Scientist: The binder covers a patch of strands, loops and helix, rich in arginine, on the transcriptional regulator MraZ from a Gammaproteobacteria bacterium.

The target sequence is: MYQGPANVTLDTKGRFGVPARYRQGVAEASGGRVVCTVHPNRCVLIYVPDDFAKVRDEVIRQTGNRDLERLILGYATDVSLDAAGRLRVPPVLREHCDLQRQATLLALGRSFELWDAARWRERALEVGTSESVDAALSAVQL

The starting minibinder, 72 residues long, is: SSVFVPDTELERRIDEELRPLAEEMFKAGERYIKEKLPGGSKETQERIMDAFVLAMMEILDEMAEAMEEASQ

Here is the predicted structure of the unmutated complex.
Amino acid sequence: MYQGPANVTLDTKGRFGVPARYRQGVAEASGGRVVCTVHPNRCVLIYVPDDFAKVRDEVIRQTGNRDLERLILGYATDVSLDAAGRLRVPPVLREHCDLQRQATLLALGRSFELWDAARWRERALEVGTSESVDAALSAVQL
Amino acid sequence: SSVFVPDTELERRIDEELRPLAEEMFKAGERYIKEKLPGGSKETQERIMDAFVLAMMEILDEMAEAMEEASQ
């Protein structure tokens, strides 16, 4: 189900409440377990473990890109949804992605992306004017 | 802030103390919204529950801060 970006707030321990529309799906898919890592664009990537395994396999196939391996696999951390519906973003990932109190959660099918809210607003404007997106869109029938 | 620091032992102990309260608040919110707002769409109930969780986290964060100050 597609419902757009969600605004979430991190507490002082780096926890955010997972939106209700996603909570049951994560619980059913993995018992509440996820893998968090970082994207080169400085957002937190969140996968259920089976989907992360596919990502890990793909990253390993990208031979000769040690920095991609260090980023995606080296930062990967197991996290669980707690009984109060929250996920805690590991401190090193919060620092790497410069997360503040306000964040934006995107559901992208196989994964979630968690962005600092101010940086997502700036990034969204850049994506909307990208020539590479325009080219990719031309190959897709809307 | 732009930097998060590691938890102190005091902070960890306070978090452990507040965990049962957080769980009970969450359960109560789910039950109340389902029972007292049955005419709402699933989307409406989810939106209200999300607002409830946000408020719950704000309250718990304030309580933790007060408990830290009382212990120092």
């Amino acid at each position: 189900m597609y419902q757009g970006p969600a605004n979430v707030t991190l507490d002082t321990k780096g926890r955010f409440g997972v939106p209700a529309r996603y909570r049951q799906g994560v619980a059913e898919a993995s018992g509440g377990r996820v893998v968090c890592t970082v994207h080169p664009n400085r957002c937190v990537l969140i996968y259920v473990p089976d989907d992360f395994a596919k990502v890990r396999d793909e990253v390993i196939r990208q031979t000769g890109n040690r920095d991609l391996e260090r980023l995606i696999l080296g930062y990967a951390t197991d996290v669980s949804l707690d009984a109060a519906g929250r996920l805690r973003v590991p401190p090193v990932l919060r620092e790497h992605c410069d997360l503040q109190r306000q964040a934006t959660l995107l559901a992208l099918g196989r994964s979630f992306e968690l962005w600092d809210a101010a940086r997502w607003r700036e990034r969204a404007l850049e994506v909307g004017t990208s020539e590479s997106v325009d080219a990719a869109l031309s190959a897709v029938q809307l | 802030s732009s930097v998060f620091v590691p938890d102190t032992e005091l902070e960890r102990r306070i978090d452990e103390e507040l965990r049962p309260l957080a769980e009970e608040m969450f359960k109560a919110g789910e039950r109340y919204i389902k029972e007292k707002l049955p005419g709402g769409s699933k989307e409406t109930q989810e939106r209200i529950m999300d607002a409830f969780v946000l408020a719950m986290m704000e309250i718990l964060d304030e309580m933790a801060e007060a408990m830290e100050e009382a212990s120092q």

Colleague: Everything we say about contacts and binding is estimated from modeled structures, without experimental testing.

Scientist: The first trial is R19D, in binder helix 1, where R19 has no stable target contact. Does it show enhanced predicted affinity over the start?

Colleague: Yes, enhanced. D19 forms a salt bridge with target R86, and binder D15 gains contact with target K13. An acid probably suits this positive patch better than another arginine. This becomes the working design.

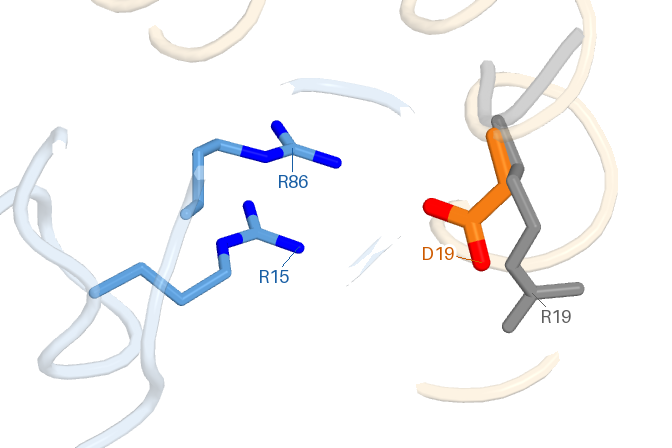
R19D near target R15 and R86, with the old side chain gray, the new one orange and target residues blue. Each close-up shows one of several predicted models, with close polar atoms joined by dashes; the discussion ignores those that don't recur across predictions.

Scientist: Binder F26, in helix 1, rests against target R23, A84 and G85. Hypothetically, would F26S make binding worse or better?

Colleague: Worse, by prediction. Serine reaches only A84, and is probably too small to cover the surface the ring does. F26 stays.

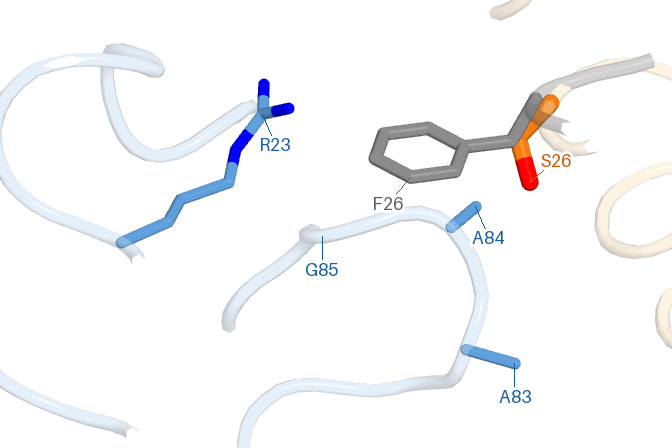
F26S beside target R23, A83, A84 and G85.

Scientist: Binder E23 touches target A83, while E46, in helix 2, touches target A20 and R21. How does E23A with E46D compare with the working design?

Colleague: It probably matches it, so the pair is set aside. A23 still meets A83, suggesting that contact needs no charge, and D46 keeps only A20.

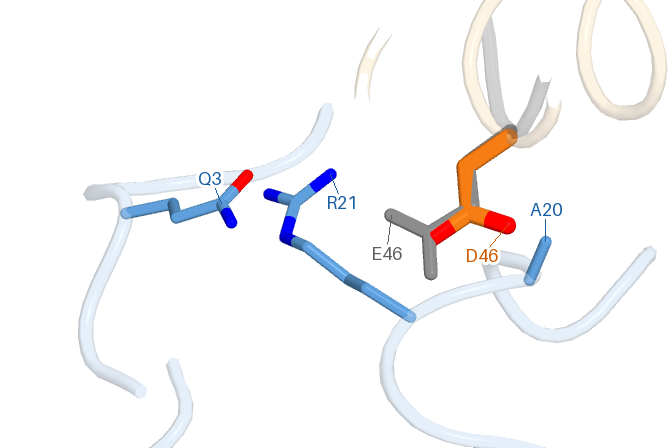
E46D beside target Q3, A20 and R21.

Scientist: Now E46D comes with E68R, also in helix 2. E46 touches target A20 and R21, and E68 has no lasting contact. Is predicted affinity enhanced?

Colleague: Yes, greatly, and both mutations enter the working design. D46 keeps A20, and R68 just grazes target K13. In the binder's N-terminal loop, V3 gains target R101 and F4 gains target L10 and T12, though binder D15 and L54 lose packing against target K13 and T9, respectively. The loop's engagement may explain the gain, but neither mutation's own contacts do, and neither can take sole credit.

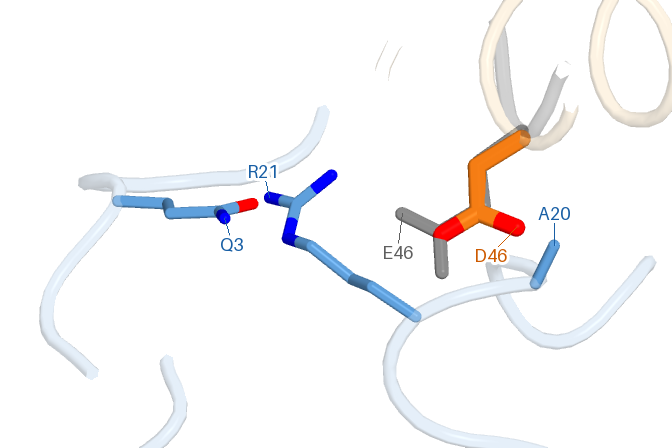
E46D with target Q3, A20 and R21.

Scientist: Binder D19 now bridges target R15 and R86, and F26 covers target R23, A84 and G85. Would D19P with F26M bind worse or better?

Colleague: Far worse, the prediction says, with no reliable placement of the binder. Proline removes the charge and may distort helix 1, while methionine replaces the ring, but their effects can't be separated.

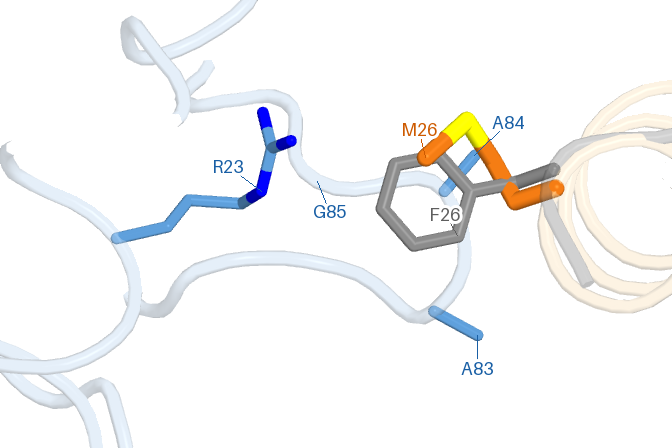
F26M, overlaid on the earlier design's pose, near target R23, A83, A84 and G85.

Scientist: In binder helix 2, V53 brushes target G17 and L60 brushes target R86. How do you rate V53A with L60Q?

Colleague: It probably underperforms the working design. Q60 hydrogen-bonds to R86, but A53 holds no steady contact, and target R15 loses its salt bridge with binder D15 and its contact with binder M57. The two original hydrophobic side chains may help seat their neighbors.

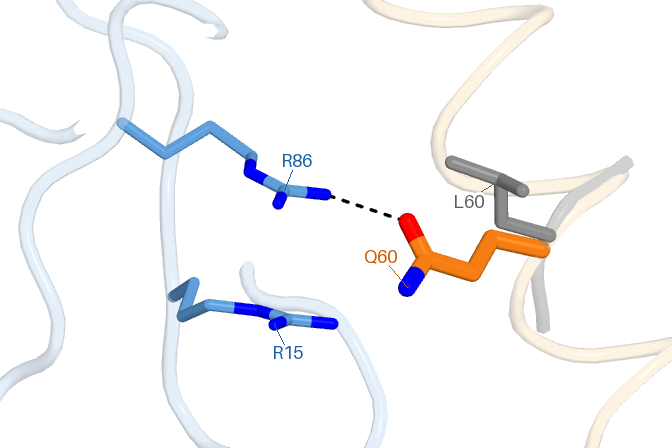
L60Q beside target R15 and R86.

Scientist: Binder D61, in helix 2, lies against the like-charged target D11, hydrogen-bonds to T12 and bridges to R101. Does D61E enhance predicted affinity?

Colleague: No, it's comparable, so D61 stays. E61 loses the R101 bridge and remains near D11, but keeps the hydrogen bonds to T12's backbone and side chain. Those may matter more than the bridge.

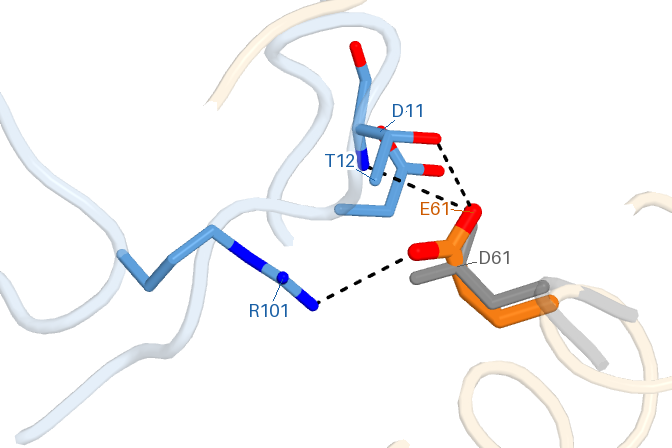
D61E beside target D11, T12 and R101.

Scientist: Binder D15, in helix 1, pairs with target K13 and R15, and D46 touches target A20. Would D15L with D46Y make binding worse or better?

Colleague: Far worse, as modeled. L15 touches K13 without either salt bridge, and Y46 reaches target A20 and R21. The binder's loop also loses contacts: V3 with target Q100 and R101, and F4 with target L99. Lost charge pairing is a plausible cause, though tyrosine may contribute.

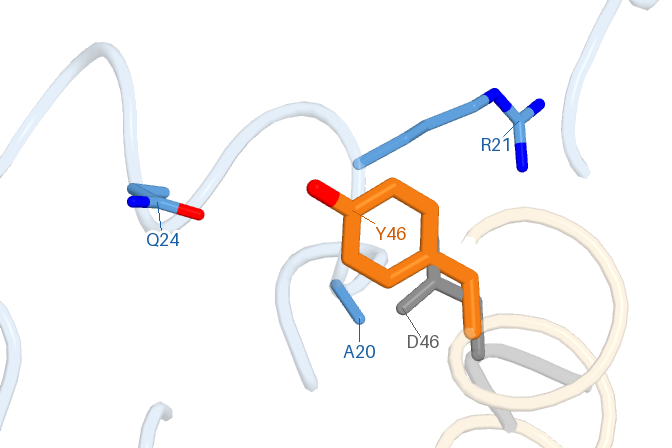
D46Y beside target A20, R21 and Q24.

Scientist: Binder F4 nestles among target L10, T12, G14, R94, L99 and Q100. D50, in helix 2, touches target P19 and hydrogen-bonds to A20's backbone. How does F4Q with D50M compare?

Colleague: It probably falls far below the working design, and no dependable bound arrangement emerges. Glutamine lacks the ring and methionine can't replace that hydrogen bond well, so either could be responsible.

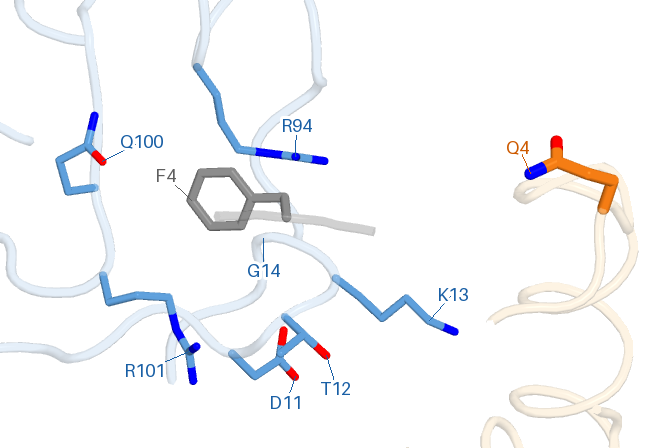
F4Q, overlaid on the earlier design's pose, near target T12, G14, R94 and Q100.

Scientist: Take F4N alone, replacing that same nestled ring. Is predicted affinity enhanced?

Colleague: No, diminished. N4 hydrogen-bonds to target R94 but loses the ring's packing. Binder V3 gains target L10 and a backbone hydrogen bond to R94 while leaving Q100. Binder E11 loses its backbone hydrogen bond to target K13, and D15 its bridge to target R15. The new polar contacts apparently can't replace a fitted hydrophobic ring.

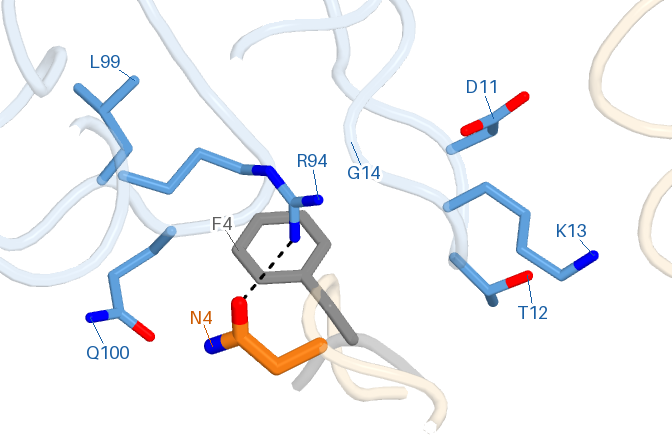
F4N near target T12, G14, R94, L99 and Q100.

Scientist: With F4 in that niche and D46 against target A20, would F4Y plus D46P bind worse or better?

Colleague: The expectation is far worse. Y4 has no stable contact, and P46 only skims A20. Binder V3 leaves target Q100 and R101, and V5 loses its backbone hydrogen bond with target T12. The added hydroxyl may not fit, or proline may disturb helix 2.

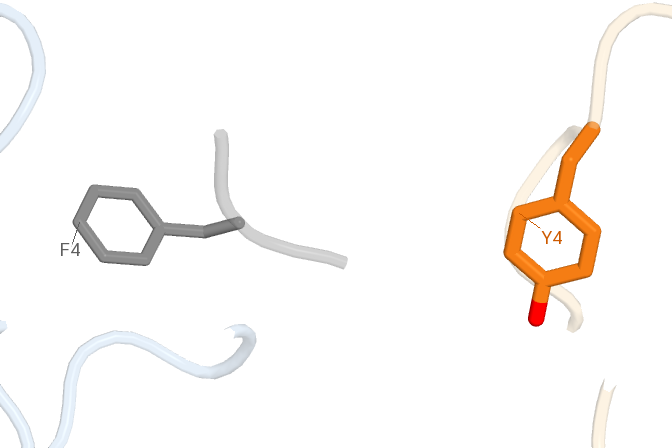
F4Y, with the old binder overlaid on the new pose and no target residue close enough to draw.

Scientist: Binder V5, in the loop, touches target T12 and K13 and shares a backbone-to-backbone hydrogen bond with T12. How do you rate V5P?

Colleague: It probably underperforms the working design. P5 still touches T12, and binder R68 gains a hydrogen bond there, but the backbone bond and K13 contact go. Proline's missing amide hydrogen is a likely cause.

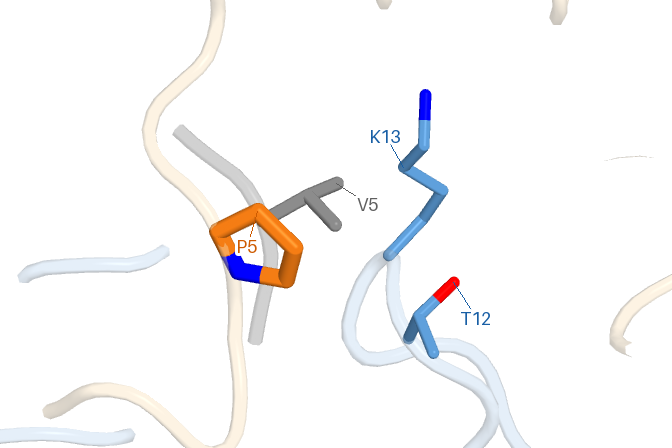
V5P beside target T12 and K13.

Scientist: Does V5Q, at that same contact with target T12 and K13, enhance predicted affinity?

Colleague: No, it's comparable, and V5 stays. Glutamine keeps the backbone bond to T12 and touches K13, suggesting the backbone matters more here than the side chain.

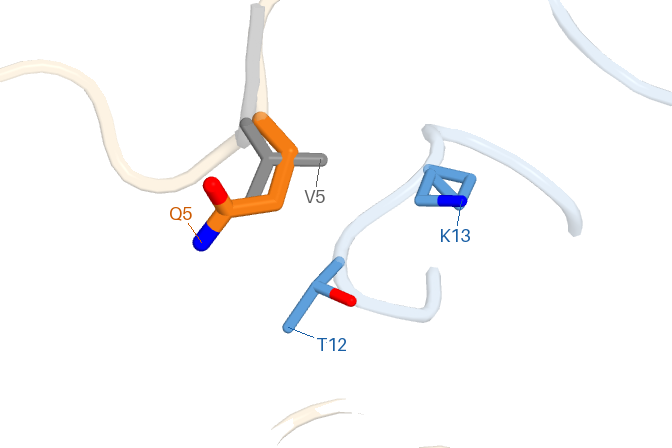
V5Q beside target T12 and K13.

Scientist: Binder V3 leans on target Q100 and R101. Would V3Y make binding worse or better?

Colleague: Neither, by prediction, so V3 stays. Y3 keeps both contacts, adds target L10, D11 and T12, and hydrogen-bonds to L10's backbone. Binder L54 regains target T9, and R101's salt bridge switches from binder D61 to E58. The contacts don't explain why this brings no gain.

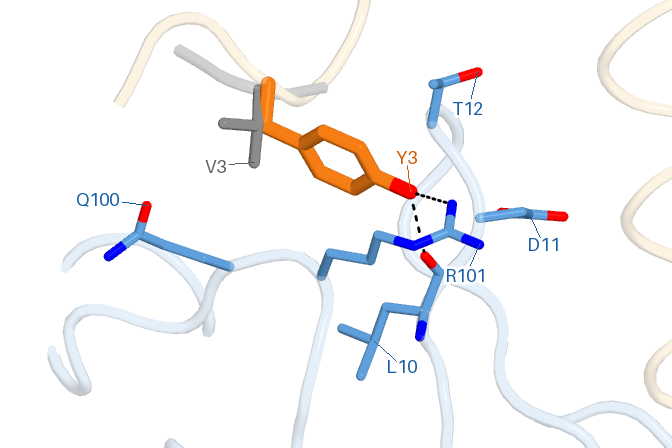
V3Y among target L10, D11, T12, Q100 and R101.

Scientist: Binder D15 bridges target K13 and R15, and D46 meets target A20. How does D15H with D46N compare?

Colleague: It probably underperforms the working design. N46 keeps A20, while H15 touches K13 without either bridge. K13 gains a salt bridge with binder D7 but loses packing with binder V5 and E11, and E11's backbone hydrogen bond. Losing the acid at 15 again looks costly, though it isn't isolated.

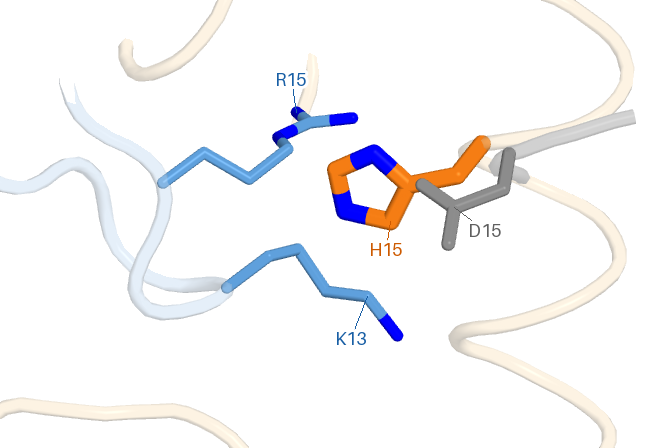
D15H beside target K13 and R15.

Scientist: Binder M57, in helix 2, sits among target D11, R15, F16 and R86. Does M57K enhance predicted affinity?

Colleague: No, it's sharply diminished. K57 touches target T9 and D11 and lies near the positive R101. Binder F4 loses target Q100, and D61 loses its packing with target D11 and its bond to T12's backbone. Lysine probably sacrifices nonpolar packing while adding repulsion.

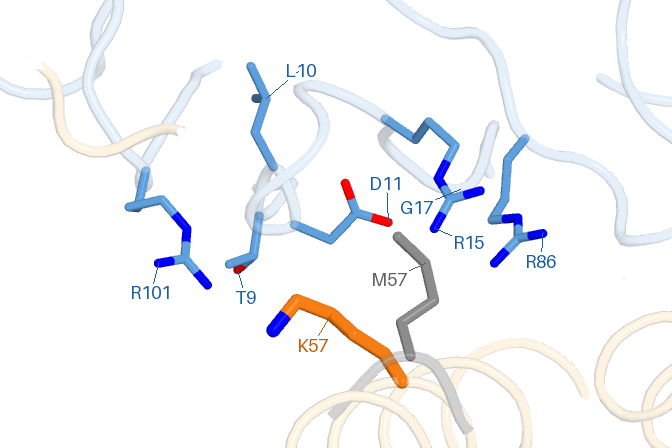
M57K among target T9, D11, R15, R86 and R101.

Scientist: Binder F4 occupies its niche by target L10 and L99, and M56, in helix 2, grazes target A84. Would F4Q with M56F bind worse or better?

Colleague: Worse, as computed. F56 settles against A84, but Q4 has no lasting contact, binder V3 leaves target Q100 and R101, and V5's backbone bond with target T12 goes. The loop probably needs its phenylalanine anchor, though M56F's share is unknown.

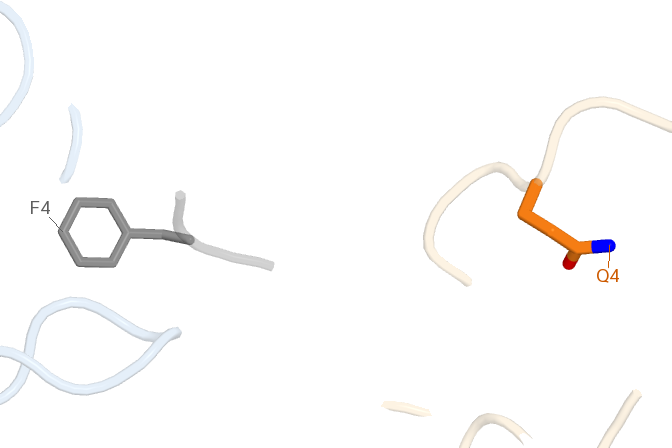
F4Q, with the old binder overlaid on the new pose and no target residue near enough to draw.

Scientist: Which design comes out best overall?

Colleague: The one carrying R19D, E46D and E68R, predicted to bind far better than the start, with a confidently modeled interface: SSVFVPDTELERRIDEELDPLAEEMFKAGERYIKEKLPGGSKETQDRIMDAFVLAMMEILDEMAEAMREASQ

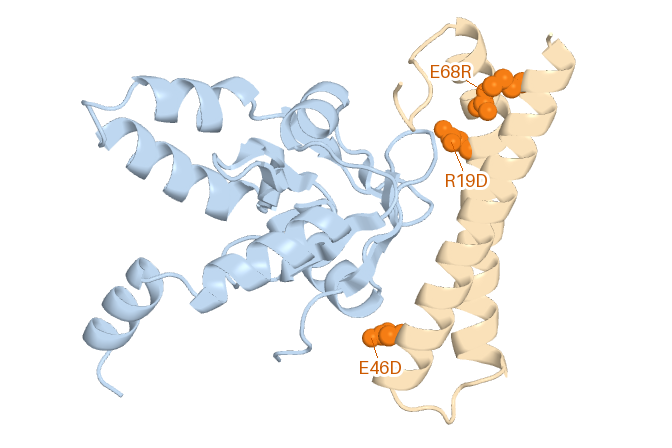
The final complex, with the target pale blue, the binder pale orange and the side chains of R19D, E46D and E68R as orange spheres.

Scientist: So what does this target want from a binder?

Colleague: The predictions favor acids at binder positions 15 and 19, facing target K13, R15 and R86. They favor nonpolar packing from binder F4 by target L10 and L99, F26 over target A84 and G85, and M57 against target F16. Binder position 5 should keep its backbone bond to target T12, and either aspartate or glutamate at 61 can hydrogen-bond to that threonine. Binder D46 and D50 hold the area around target A20, though their individual value, like R68's, is unresolved. The predictions argue against small polar residues at 4 or 26, proline at 5, lysine at 57, and combinations that strip the acids from 15 or 19.